# Reading the interface of a minibinder against an HPt domain-containing protein

The starting design was a helical minibinder of 66 residues, set against an HPt domain-containing protein from Erythrobacteraceae. Every structure and binding outcome described here comes from computation, not experiment.

Target sequence: MKGRPPVDDPIEEETDPELRALFEQRRQASLDAVDAALASHSIDAEQKQEIAELLHQVTGVAAYFGEADLGERCRVDERRLLQSADQQETRQLLEMLRPRLAGCETPPS

Starting binder: SQFLFLQRNRRLIFRILRARRAGLAVEEAIAELRARIAEARRAAEEAGEPPDGTVYFVEELLKQLQ

Computed backbone of the complex, before any changes:
């Protein structure tokens, strides 16, 4: 029997508590990694790669959980972080990223 | 149409999650989901693009189910 409607929403549902918990877990892990890097004497490529991988997961599902703005902004941050070569630039990016992950930032404009 | 991997496969994913919560075997369904992930990664490679980020999220889900 084919009772399901053919319409597929790109952003439909966040009702499964297990998927929601995983999203929050990956978001928190991203924030924790950012904080650890900011506390470090020197931010190395391994830490940048770790943060970028966590951001990739968060950006992938953020819209599904009603956080499309977070997802779009973190995708930009992921790319900029991997391109950054300078400690000061890297720290500035992480400082800007931190409130986005924590849910404290209002978009500029 | 822009269908995220998570949305396209939500029935299979929810079936796995429900079966697991009920203590039922999920190995065949997980294997099917892994095959769909591999197909999505191959398609993205052929298109010269990274897979959409929900592919990576579902991969993390499967890691934690293991």
């Amino acid at each position: 029997m084919k009772g399901r409607p053919p319409v597929d929403d790109p952003i439909e549902e966040e009702t499964d508590p297990e998927l929601r918990a995983l999203f929050e877990q990956r978001r928190q892990a991203s924030l924790d990694a950012v904080d650890a890097a900011l506390a470090s004497h020197s931010i190395d490529a391994e830490q940048k790669q770790e943060i970028a991988e966590l951001l990739h997961q968060v950006t992938g599902v953020a819209a599904y959980f009603g956080e499309a703005d977070l997802g779009e902004r973190c995708r930009v941050d992921e790319r900029r972080l991997l391109q950054s070569a300078d400690q000061q630039e890297t720290r500035q990016l992480l400082e800007m990223l931190r409130p986005r992950l924590a849910g404290c930032e209002t978009p500029p404009s | 149409s822009q269908f995220l991997f998570l949305q396209r496969n939500r029935r299979l994913i929810f079936r796995i999650l429900r079966a697991r919560r009920a203590g039922l075997a999920v190995e065949e369904a997980i294997a099917e989901l892994r095959a769909r992930i591999a197909e999505a990664r191959r398609a993205a490679e052929e298109a010269g693009e990274p897979p959409d980020g929900t592919v990576y999220f579902v991969e993390e889900l499967l890691k934690q189910l293991q």

The binder sat on the target through its first and third helices. On helix 1, Leu6 lay against target Tyr64, while Phe14 and Leu17 met target Leu19. Binder Gln7 and Arg10 engaged target Glu12, and binder Arg20 and Arg21 formed salt bridges in the acidic patch of target Asp16 and Glu18.

On helix 3, Phe57 nestled among target Leu22, Phe23, Arg26, Val61 and Phe65. Around it, binder Thr54, Tyr56 and Leu61 added packing, binder Glu60 paired with target Arg26, and binder Gln64 hydrogen-bonded to target Gln25.

Each variant was built on the baseline, the best design up to that point, and compared with it.

## Variant 1

In the R10A+R11Y+L17F+Q64M variant, the binder's predicted hold on the target was far weaker. No reliable pose emerged. The substitutions removed the side chains that had bonded to target Glu12 and Gln25 and enlarged the one against target Leu19, but their effects could not be separated.

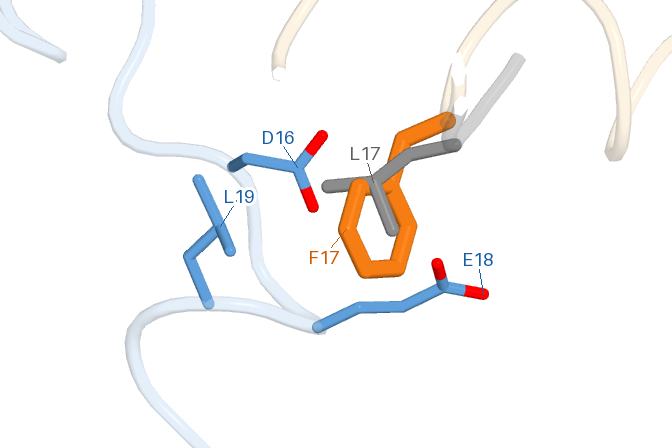
Binder L17F beside target Asp16, Glu18 and Leu19, with the old side chain gray, the new one orange and target residues blue. These views use one predicted model apiece and draw its polar contacts as dashes; the text counts only contacts that most of the models share.

## Variant 2

For Q2P+F14I+A25P+E28P, computed binding was stronger than the baseline's. Binder Phe14 had rested on target Asp16 and Leu19, whereas the smaller Ile14 only grazed that area. None of the prolines made steady target contact. They may have stiffened the binder, but the contacts did not explain the gain. This variant became the baseline.

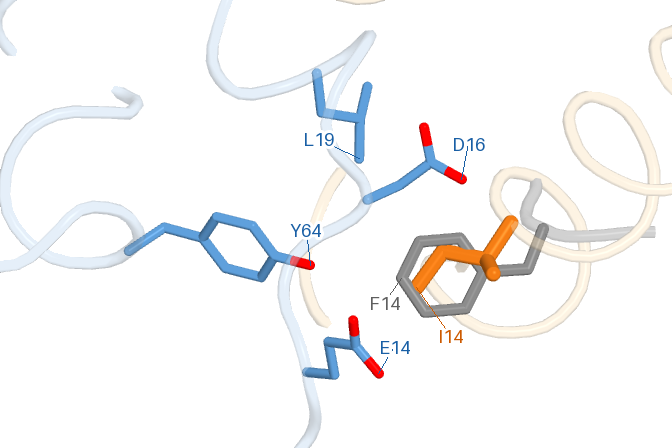
Binder F14I with target Glu14, Asp16, Leu19 and Tyr64.

## Variant 3

The predicted effect of I14L+L17Q+P51E+G53A was that binding became much weaker. The model could not place the binder with confidence. In the baseline, binder Leu17 covered target Asp16, Glu18 and Leu19, and binder Pro51 made a backbone hydrogen bond with target His56. A polar glutamine and a more flexible loop could each have disturbed these contacts.

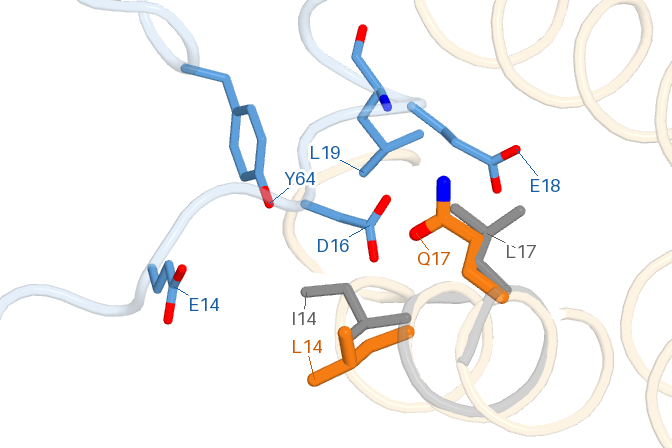
Binder L17Q and I14L, overlaid on the earlier pose, near target Asp16, Glu18, Leu19 and Tyr64.

## Variant 4

With R21K+L33V+A38E+E60L, the modelled association deteriorated sharply, leaving no trustworthy pose. Binder positions 33 and 38, on helix 2, had made no steady target contact. Suspicion therefore fell on the charged pairs: leucine could not replace the salt bridge to target Arg26, and lysine might not span target Asp16 and Glu18 as arginine had.

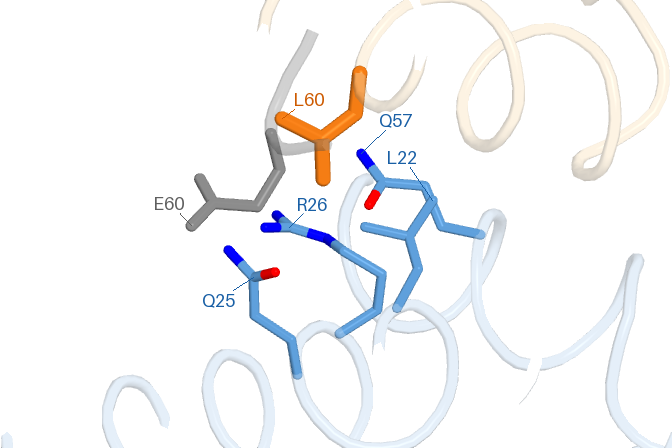
Binder E60L with target Leu22, Gln25, Arg26 and Gln57.

## Variant 5

In the L6D+I14V+L17Q+D52Y variant, the expected hold was far weaker, and the binding position was uncertain. Binder Leu6 had packed against target Val61 and Tyr64. An aspartate there would be costly to strip of water, and the variant also gave up the leucine facing target Leu19.

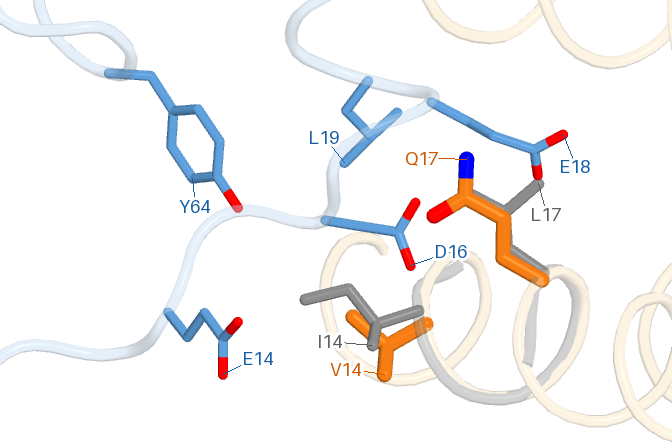
Binder L17Q and I14V, overlaid on the earlier pose, near target Glu14, Asp16, Leu19 and Tyr64.

## Variant 6

Predicted binding for L6K+I13Y+L17K+G53L fell well below the baseline's, with no dependable pose. Two packing leucines became charged, and binder Ile13, which had touched target Leu19, became bulkier. Binder Gly53 had skimmed target His56, Gln57 and Gly60, where a leucine may have lacked room.

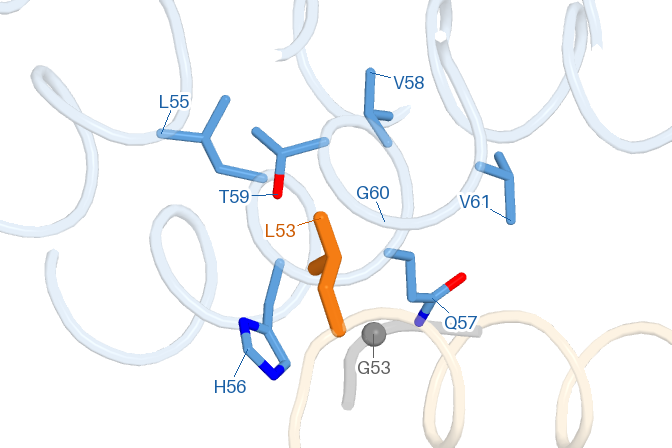
Binder G53L, overlaid on the earlier pose, beside the target stretch from Leu55 to Val61.

## Variant 7

The computed effect of F57Y+E60Y was a large loss of binding. Binder Tyr57 kept the phenylalanine's packing partners and added hydrogen bonds to the backbone of target Leu19 and Phe23. Binder Tyr60 lay on target Leu22 and Arg26 and hydrogen-bonded to target Gln25 and Arg26.

However, the salt bridge to target Arg26 disappeared, as did binder Gln64's bond to target Gln25. The new bonds perhaps failed to repay those losses and the burial of a hydroxyl in a largely nonpolar pocket.

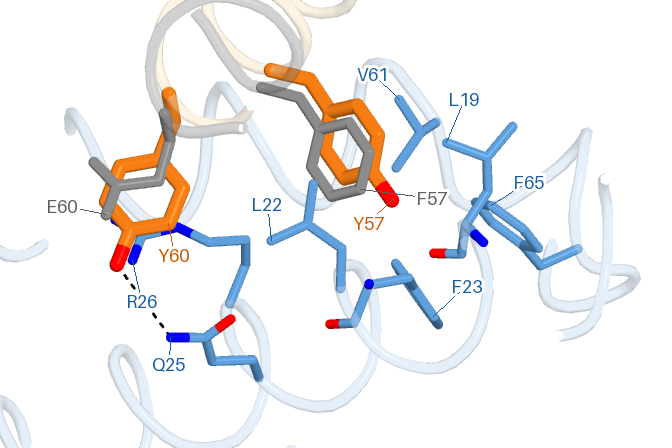
Binder F57Y and E60Y with target Leu19, Leu22, Phe23, Gln25 and Arg26.

## Variant 8

With F3P+T54S, the predicted association improved. Binder position 3, in a loop, had no steady target contact before or after. On helix 3, Ser54 only brushed target Gly60 and Val61, where threonine had packed, while binder Leu6 gained contact with target Phe65. Losing a methyl group may have let the binder settle better, though the proline could also have contributed. Both substitutions were carried forward.

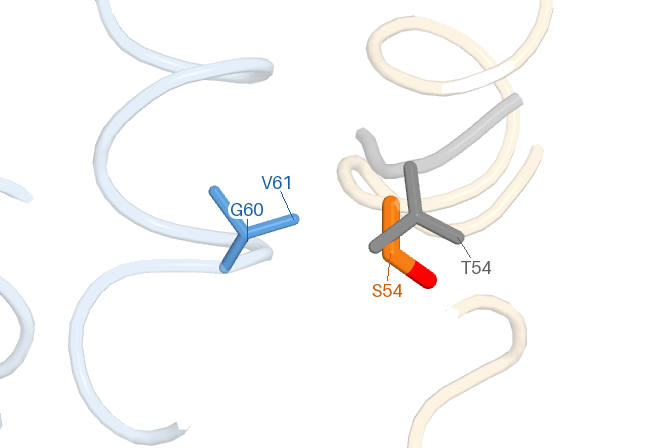
Binder T54S with target Gly60 and Val61.

## Variant 9

In the L6F+L17A variant, the modelled hold was weaker. Binder Phe6 kept target Val61 and Tyr64 but exchanged target Phe65 for Leu19. Binder Ala17 lost target Leu19 and scarcely reached Asp16 and Glu18. Extra packing by binder Ser54 and Leu61 apparently did not compensate.

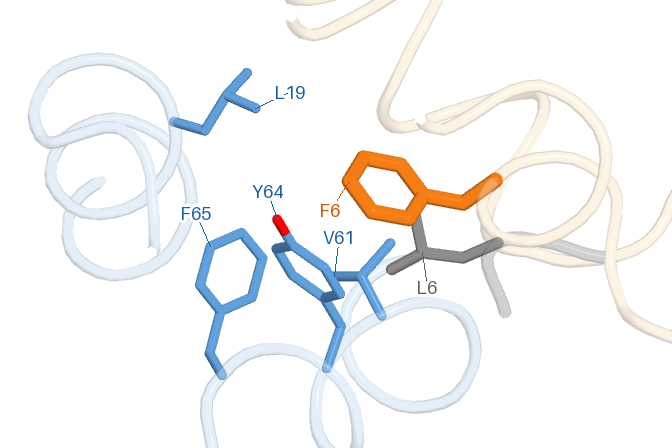
Binder L6F with target Leu19, Val61, Tyr64 and Phe65.

## Variant 10

For L17K+G53A, expected binding was far below the baseline's, and no convincing pose was found. Lysine might seem suited to target Asp16 and Glu18, but binder Leu17 had also covered the nonpolar target Leu19. Binder Gly53 had come close enough for a backbone hydrogen bond with target His56, so even a methyl group may have intruded.

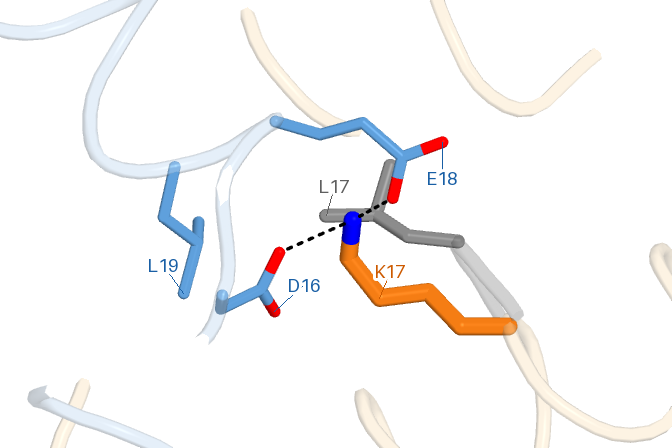
Binder L17K with target Asp16, Glu18 and Leu19.

## Variant 11

The modelled effect of P51L+G53Y+Y56N+F57W was that binding became much weaker. Binder Tyr53 packed on target His56, Thr59 and Gly60, but both backbone bonds to that histidine vanished, and binder Asn56 hardly touched it. Binder Trp57 lost the phenylalanine's contacts with target Phe23, Arg26 and Phe65, suggesting a poorer fit. Helix 1 also lost contacts with target Glu18 and Leu19.

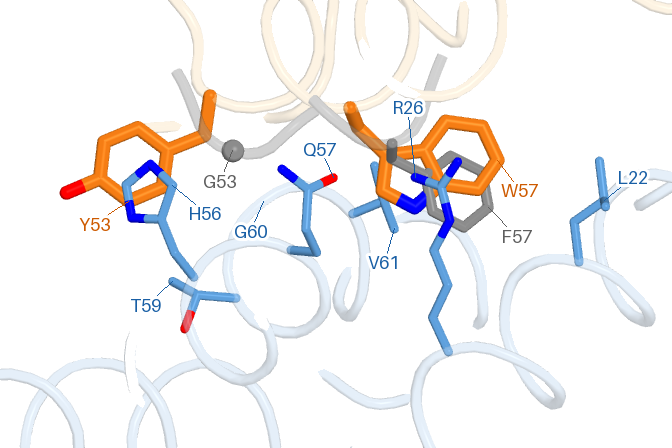
Binder F57W and G53Y with target Leu22, Arg26, His56, Gly60 and Val61.

## Variant 12

With L17V+R18L+D52N+E60I, the computed association deteriorated greatly. Binder Val17 met target Thr15 and Glu18 but missed Leu19, and binder Leu18 found target Ile11. Binder Ile60 packed on target Leu22 and Arg26 without pairing charges. The salt bridges from binder Arg20 to target Glu18 and binder Arg21 to target Asp16 also broke, so nonpolar contacts seemed a poor exchange.

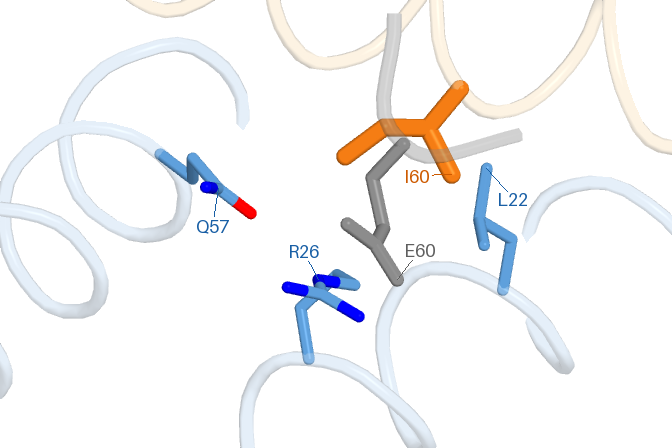
Binder E60I with target Leu22, Arg26 and Gln57.

## Variant 13

In the L4H+R21Y+E60W+L61M variant, the predicted hold was weaker. Binder His4 bonded to the backbone of target Gly60, and binder Met61 kept target Leu22. The aromatic rings at binder positions 21 and 60 packed against the target but could not form the former salt bridges. Binder Arg20 also lost its pairing, although a new one between binder Arg18 and target Asp16 may have softened the loss.

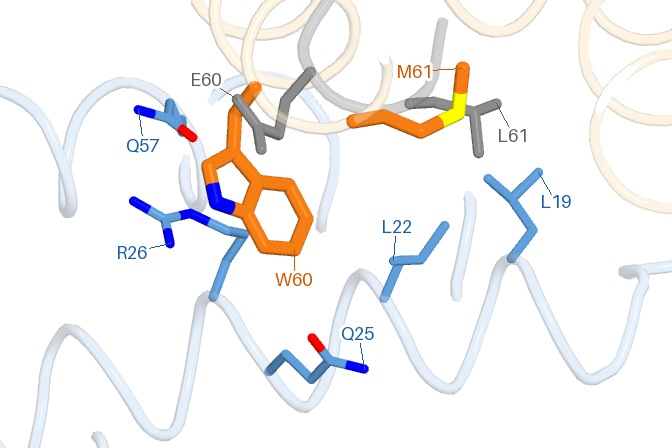
Binder E60W and L61M with target Leu19, Leu22, Gln25 and Arg26.

## Variant 14

Modelled binding for P2Q+Q7W+I14H+S54T was far weaker than the baseline's. Binder Trp7 packed on target Tyr64 and binder His14 hydrogen-bonded to it, where both predecessors had made only glancing contact. With Thr54 restored, binder Leu6 lost target Phe65, consistent with serine allowing that contact. The contacts did not explain so large a drop.

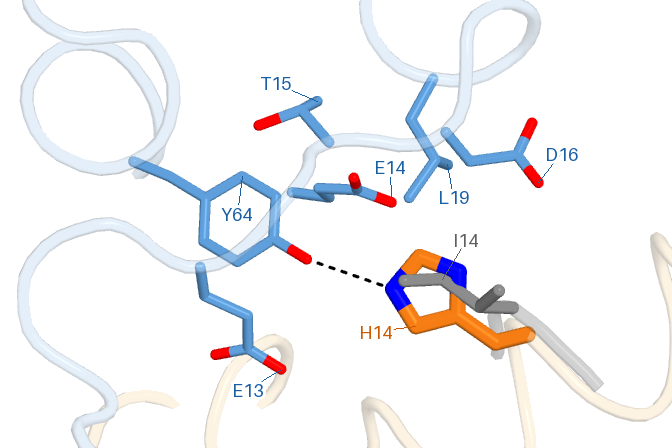
Binder I14H with target Glu14, Asp16, Leu19 and Tyr64.

## Variant 15

The expected effect of I13R+L17D was a steep fall in binding. Both binder positions had packed on target Leu19. Arg13 instead paired with target Asp16, while Asp17, possibly repelled by the acidic patch, made no steady contact. The pose shifted, and binder Arg21 lost both its salt bridges.

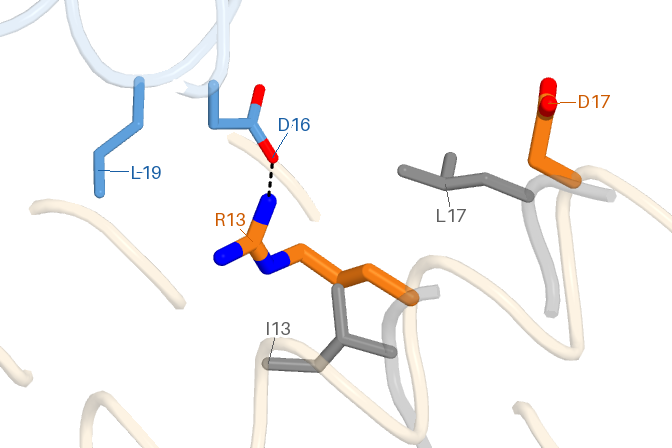
Binder L17D and I13R near target Asp16 and Leu19, with the old binder overlaid on the new pose.

## Variant 16

With Y56L+L61Y, the predicted association worsened greatly. On helix 3, Leu56 kept target Gln57 but lost the tyrosine's contact with target His56, while Tyr61 still met target Leu22. On helix 1, Arg20 and Arg21 each lost a salt bridge, suggesting that changes on one helix could unsettle the other.

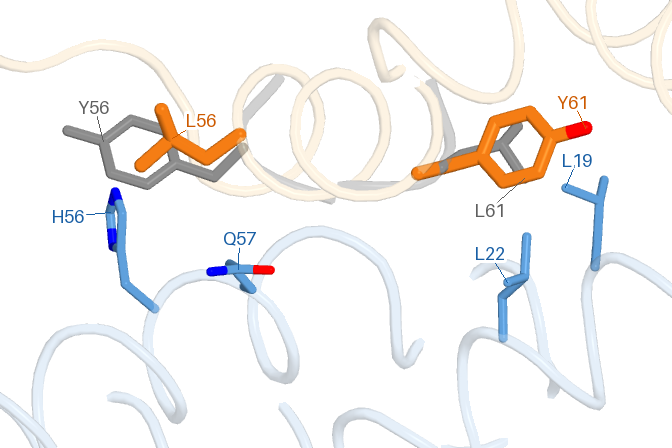
Binder Y56L and L61Y with target Leu19, Leu22, His56 and Gln57.

## Variant 17

In the L4H+R10K+R21K+L61Y variant, the computed hold was far weaker. Binder His4 bonded to the backbone of target Gly60, binder Lys10 packed on target Glu12 and Tyr64, and binder Tyr61 reached target Leu19. Binder Lys21, however, made no steady contact. Losing the arginine's bridges to target Asp16 and Glu18 was a plausible cause: keeping the charge had not kept the interaction.

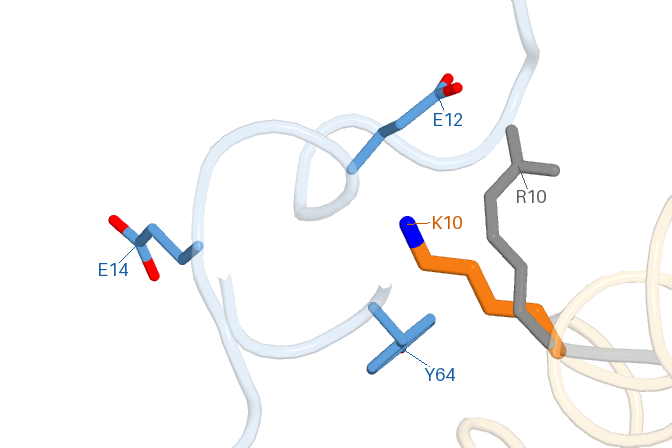
Binder R10K with target Glu12, Glu14 and Tyr64.

## The final design

The best design was variant 8, carrying Q2P+F3P+F14I+A25P+E28P+T54S. Its predicted binding was far stronger than that of the start, and its interface was modelled with confidence.

Final binder: SPPLFLQRNRRLIIRILRARRAGLPVEPAIAELRARIAEARRAAEEAGEPPDGSVYFVEELLKQLQ

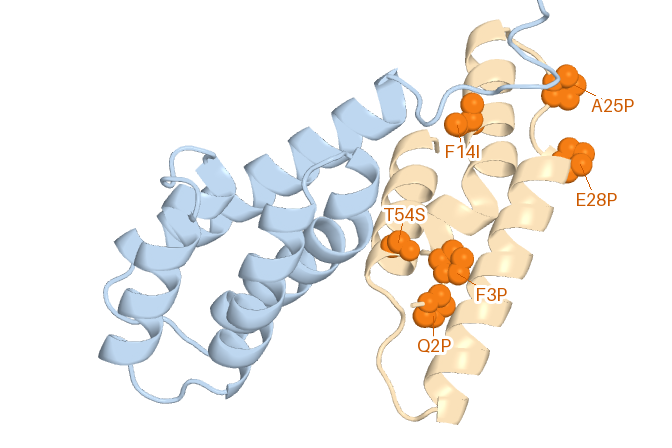
The final complex, with the target pale blue, the binder pale orange and side chains that differ from the start as orange spheres.

## What the predictions favor

Because substitutions always came in groups, preferences at single positions remain inferences. The predictions favor a nonpolar core: binder Phe57 in the pocket around target Leu22, Phe23, Val61 and Phe65, with binder Leu61 on target Leu22, binder Leu6 on target Val61, Tyr64 and Phe65, and binder Ile13 and Leu17 over target Leu19.

Around this core, they favor arginines at binder positions 20 and 21 for the target's acidic patch, binder Glu60 for target Arg26, and binder Gln64 for target Gln25. Near target His56, they favor binder Pro51 and Gly53 for backbone bonding and binder Tyr56 for packing. Smaller side chains at binder positions 14 and 54 accompanied the gains, as did prolines outside the interface.

The changes to avoid, on these predictions, are charges in the nonpolar core, replacements for binder Leu17, any side chain at binder position 53, larger rings at binder position 57, and packing gained at the cost of a salt bridge.